Scientist: The target is the ribonuclease VapC from Alphaproteobacteria, possibly just one domain of it, and the binder is a nanobody.

Target sequence: MTSVVFDASAVLALVRDEPGADKVAPHVGRAAISAVNLQEVVKELLLSGLDEPTTRELLDELRLDVRAHDVAAAYAAAALHAQTRQYGRGLGDRSCLALAMQLGVPALTADREWKKVRVKNLKLEHIR

Starting nanobody: QVQLVESGGGLVQAGGSLRLSCAASGISFIISVMAWYRQDPGKQRALVARIRLDGSTNYDDSVKGRFTISRDNAKNTVHLQMNSLKPEDTAVYYCNARDIRTGVEYWGQGTQVTVSS

Where is the site?

Colleague: It spans a hydrophobic patch including the target's Leu14, Val15, Val28 and Leu58, alongside its charged Arg16, Asp17, Glu57 and Glu61. Numbering is sequential along each chain, with no antibody scheme. All structures and outcomes here come from a prediction model, and real binding may differ.

Scientist: What do R52E and L53F do together in the nanobody's CDR2?

Colleague: The mutant ranks lower than the starting design, which remains the incumbent. Arg52 lies against the target's Arg16 and Asp17, hydrogen bonding to the Arg16 backbone, while Leu53 meets Val15 and Leu58. The mutant cannot be placed reliably. Glutamate might repel Asp17, or phenylalanine might crowd its neighbours.

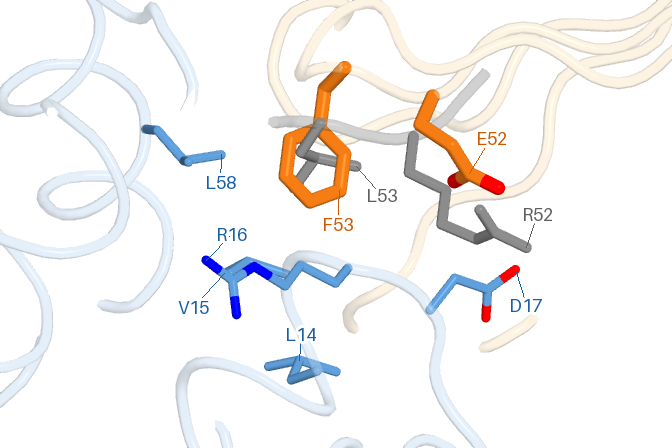
R52E and L53F near target Val15, Arg16, Asp17 and Leu58, with old side chains gray, new ones orange and target residues blue. In every panel, a dashed line is a polar contact in that particular model; only those that persist from model to model count as bonds in the text.

Scientist: And R101W, in CDR3?

Colleague: It underperforms in silico. Arg101 touches the target's Val28 and forms a salt bridge with Glu61. With tryptophan the binding position becomes uncertain, perhaps because the rigid ring is too bulky.

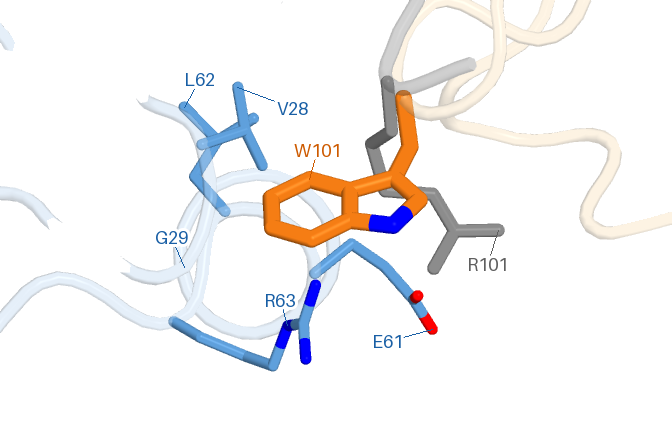
R101W laid onto the earlier pose, near target Val28, Glu61 and Leu62.

Scientist: How about I30L in CDR1, with L53K?

Colleague: That is a far poorer predicted binder. Ile30 and Leu53 both rest on the target's Leu58, and no dependable arrangement emerges once they change. A charge on that hydrophobic surface could be costly, though either substitution may be responsible.

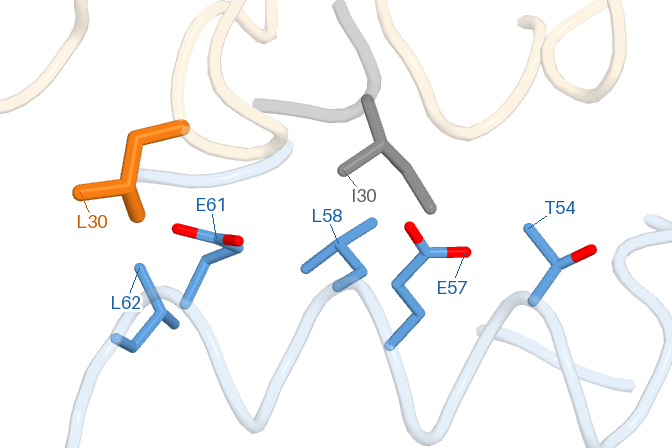
I30L laid onto the earlier pose, near target Glu57, Leu58 and Glu61.

Scientist: What does R101T do?

Colleague: It ranks far higher and becomes the incumbent. Thr101 keeps the contact with the target's Val28 and gives up the Glu61 salt bridge, so that bridge appears dispensable. A compact, branched side chain may fit here more easily than a long, flexible one.

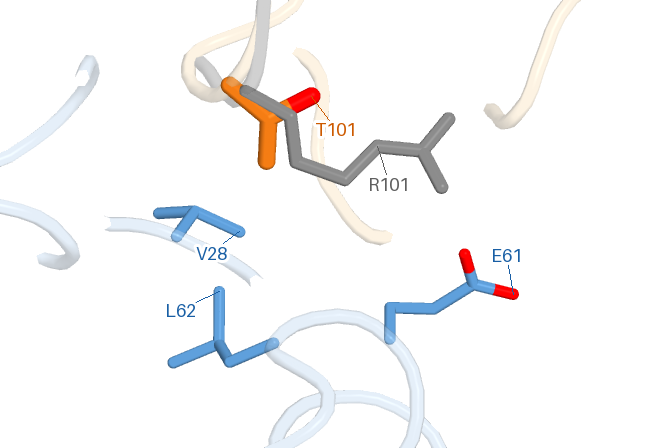
R101T beside target Val28, Glu61 and Leu62.

Scientist: With Thr101 in place, what about I30Q?

Colleague: The substitution is predicted to be strongly deleterious. Ile30 nestles against the target's Thr54, Glu57 and Leu58, whereas glutamine leaves the complex poorly defined. A polar amide probably makes a poor cover for Leu58.

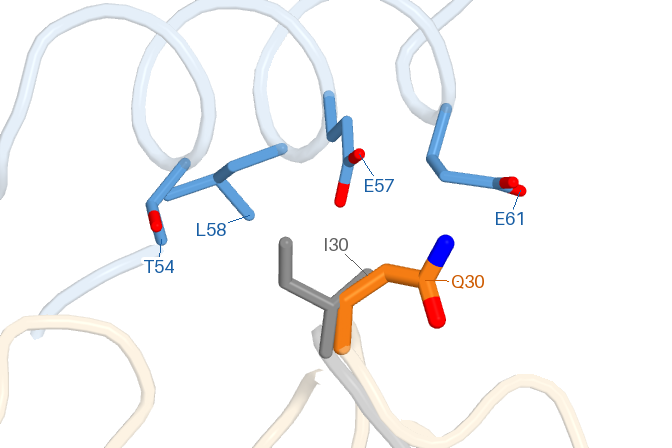
I30Q near target Thr54, Glu57 and Leu58.

Scientist: And D54W, in CDR2?

Colleague: It is predicted to bind worse. Asp54 makes a salt bridge with the target's Arg16 and a hydrogen bond to Ser48. Tryptophan trades these for contact with Val15, Arg16, Leu45 and Leu50. The nanobody's Arg52 also lets go of Arg16 and forms a salt bridge with Asp17. Broader hydrophobic contact apparently cannot repay the lost polar bonds.

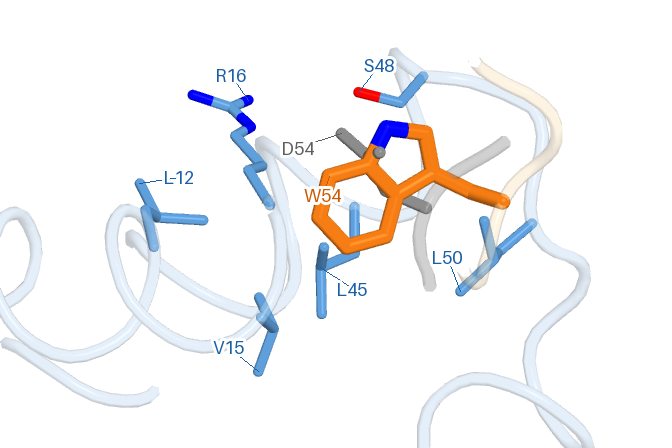
D54W among target Val15, Arg16, Leu45, Ser48 and Leu50.

Scientist: How does I100Y fare in CDR3?

Colleague: It ranks far lower. Ile100 sits against the target's Leu14, and with tyrosine the model finds no convincing placement. The space may be too tight for a ring.

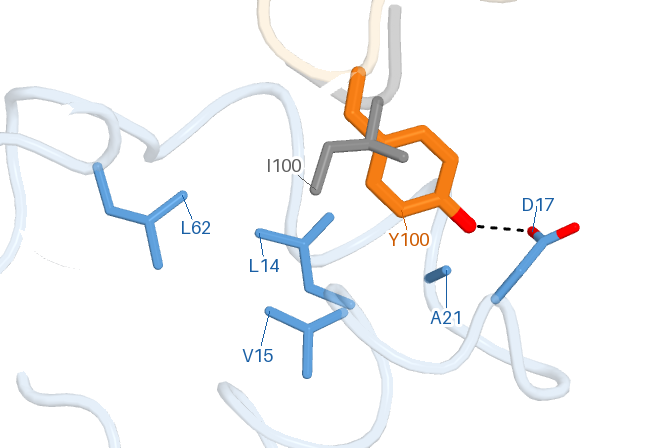
I100Y near target Leu14, Val15 and Leu62.

Scientist: What about S28Y in CDR1, with R98H in CDR3?

Colleague: The pair underperforms badly in silico. Position 28 only grazes the target's Glu61, as serine or tyrosine. Arg98 forms a salt bridge with Asp17, which the shorter, mostly neutral histidine hardly reaches. That loss is a plausible cause, but tyrosine may contribute.

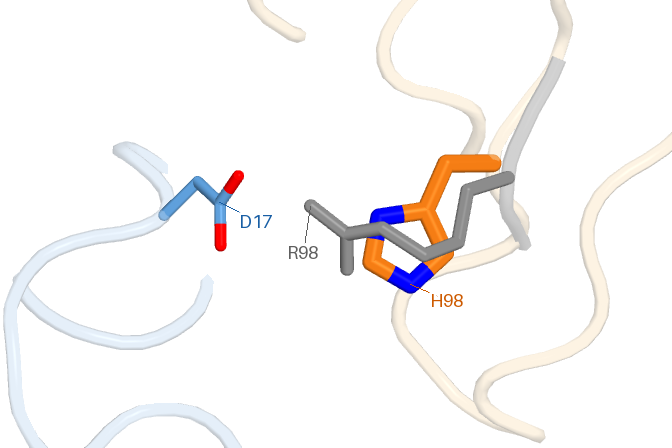
R98H beside target Asp17.

Scientist: And I30L by itself?

Colleague: It is a poorer predicted binder. The nanobody adopts a different pose, with Leu30 against the target's Ala21, Asp22 and Ala25 instead of Thr54, Glu57 and Leu58. Leucine is an isomer of isoleucine, so shape seems to matter here as well as hydrophobicity.

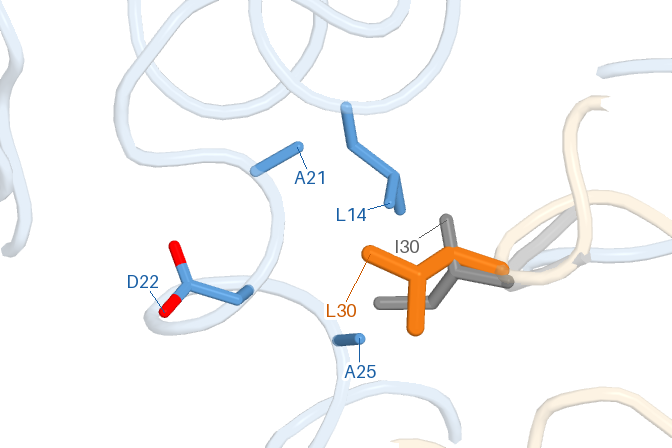
I30L near target Ala21, Asp22 and Ala25, with the old binder laid onto the new pose.

Scientist: What happens with L53R plus T101I?

Colleague: The mutant is predicted to bind much worse. Arg53 retains leucine's contacts with the target's Val15 and Leu58 and adds hydrogen bonds to the Leu14 and Val15 backbone, but the nanobody's Asp54 loses Ser48. Ile101 touches Val28 as threonine does. Burying a charge at 53 may be the cost, though neither substitution is isolated.

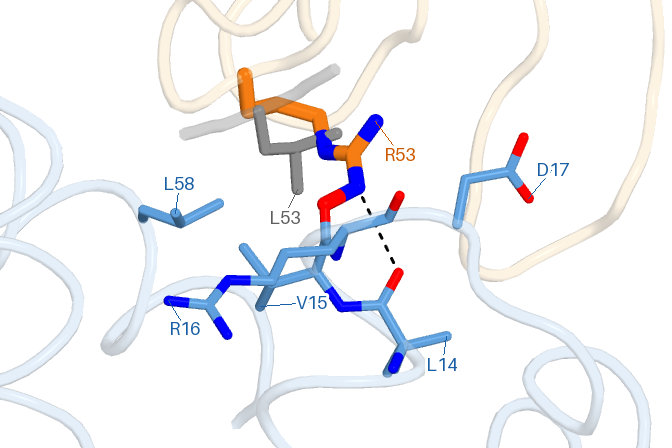
L53R near target Leu14, Val15 and Leu58.

Scientist: What about I30K?

Colleague: It ranks far below the incumbent. Isoleucine's fit against the target's Thr54, Glu57 and Leu58 gives way to an uncertain complex. Any attraction between lysine and the nearby glutamates seems insufficient to replace it.

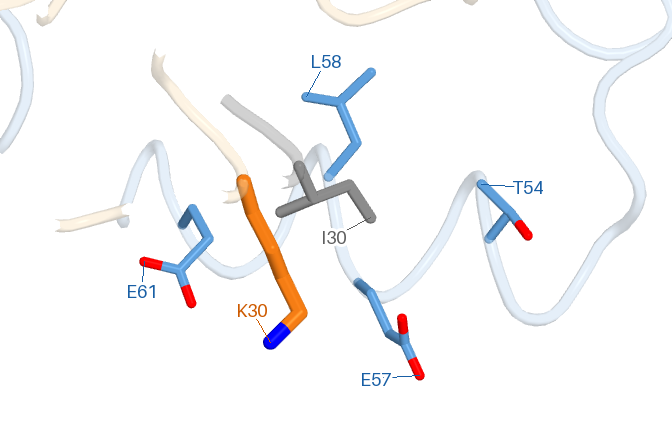
I30K near target Thr54, Glu57, Leu58 and Glu61.

Scientist: And D54Y?

Colleague: This is predicted to be deleterious. Tyr54 leans on the target's Val15, Arg16 and Leu50, without aspartate's salt bridge to Arg16 or hydrogen bond to Ser48. The nanobody's Arg52 again gains a salt bridge with Asp17 while losing some contact with Arg16. Both aromatic substitutions suggest this spot prefers a small acid.

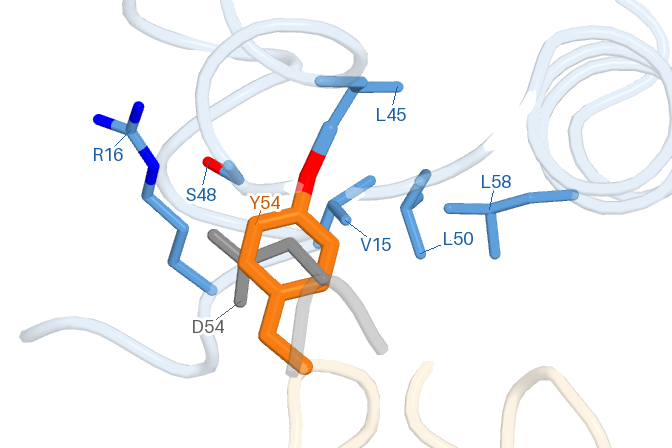
D54Y among target Val15, Arg16, Ser48 and Leu50.

Scientist: What does I100V do?

Colleague: It outperforms the incumbent in silico and takes its place. Valine, one carbon smaller, touches the target's Leu14 just as isoleucine does. The contacts don't explain the gain, although a tight space would fit the tyrosine result too.

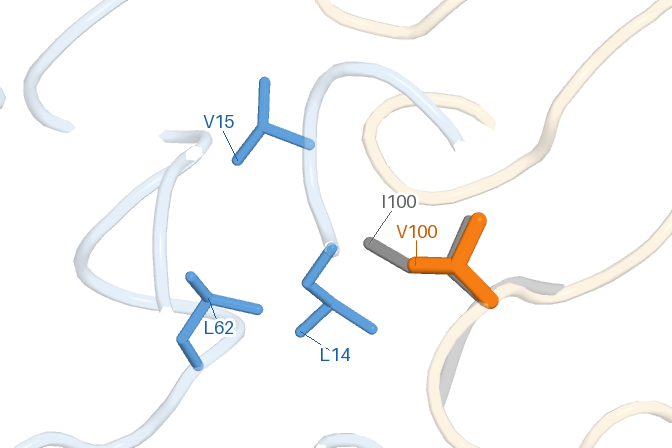
I100V beside target Leu14, Val15 and Leu62.

Scientist: With Thr101 and Val100 carried forward, how does I30F fare?

Colleague: It is a much poorer predicted binder. In this incumbent Ile30 touches the target's Glu57, Leu58 and Glu61. Phenylalanine keeps the glutamates but misses Leu58, and the nanobody's Ser28 loses a hydrogen bond to Glu61. The flat ring presumably cannot settle where isoleucine does.

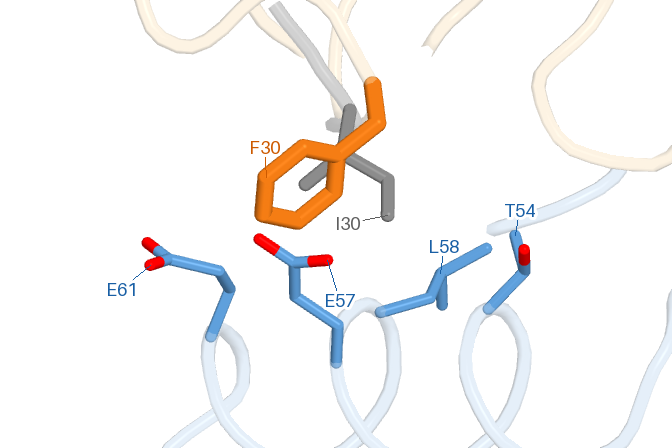
I30F near target Glu57, Leu58 and Glu61.

Scientist: And R98S?

Colleague: That mutant ranks lower. Arginine's salt bridge to the target's Asp17 disappears, and serine makes no lasting contact. As a single substitution, this supports the value of a long, positive side chain there.

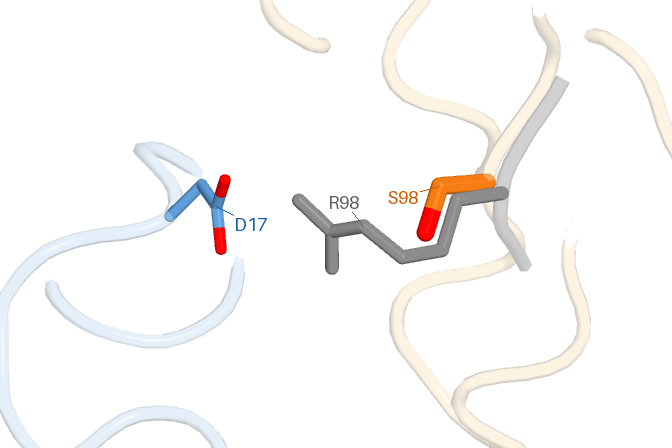
R98S near target Asp17.

Scientist: What about R52K with T101I?

Colleague: The combination is predicted to be beneficial and becomes the incumbent. Lys52 stays against the target's Arg16 but lacks arginine's backbone hydrogen bond and Asp17 contact. Ile101 keeps threonine's contact with Val28, and the nanobody's Ser28 loses its hydrogen bond to Glu61. These contacts don't account for the gain. Isoleucine may suit the hydrophobic Val28, but neither substitution can be credited alone.

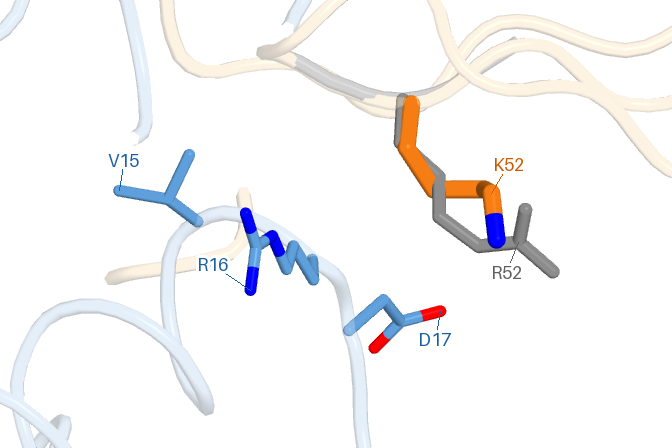
R52K near target Val15, Arg16 and Asp17.

Scientist: Which design is best overall?

Colleague: That one, carrying R52K, I100V and R101I relative to the start. It ranks far higher than the starting nanobody, and its interface is predicted with confidence.

Final nanobody: QVQLVESGGGLVQAGGSLRLSCAASGISFIISVMAWYRQDPGKQRALVARIKLDGSTNYDDSVKGRFTISRDNAKNTVHLQMNSLKPEDTAVYYCNARDVITGVEYWGQGTQVTVSS

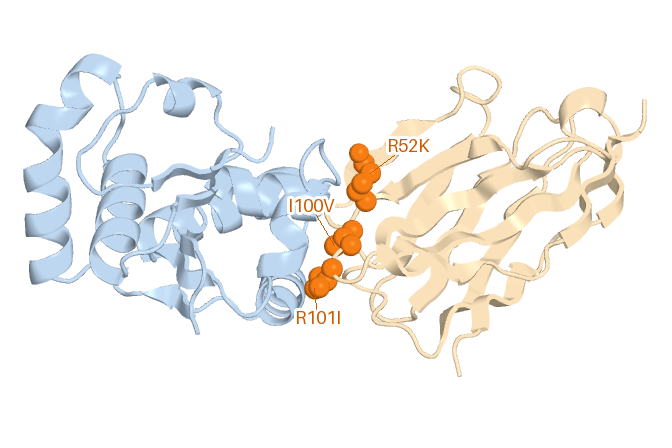
The final complex, with the target pale blue, the binder pale orange and side chains that differ from the start as orange spheres.

Scientist: So what does this target want from a binder?

Colleague: The predictions favor aliphatic side chains on its hydrophobic patch, flanked by matched charges. The binder's Ile30 and Leu53 cover the target's Leu58, with Leu53 also meeting Val15. Binder Asp54 pairs with target Arg16 and Ser48, and binder Arg98 with target Asp17. In CDR3, compact branched residues are favored: valine at 100 against Leu14, and threonine or isoleucine at 101 against Val28. Lysine at 52 and isoleucine at 101 are supported only as a pair.

The predictions disfavor aromatic rings at 30, 54, 100 and 101, shorter residues at 98, and every replacement tried for Ile30, even leucine. Glutamate at 52 and phenylalanine, lysine or arginine at 53 also look unfavorable, though each appears only alongside another substitution.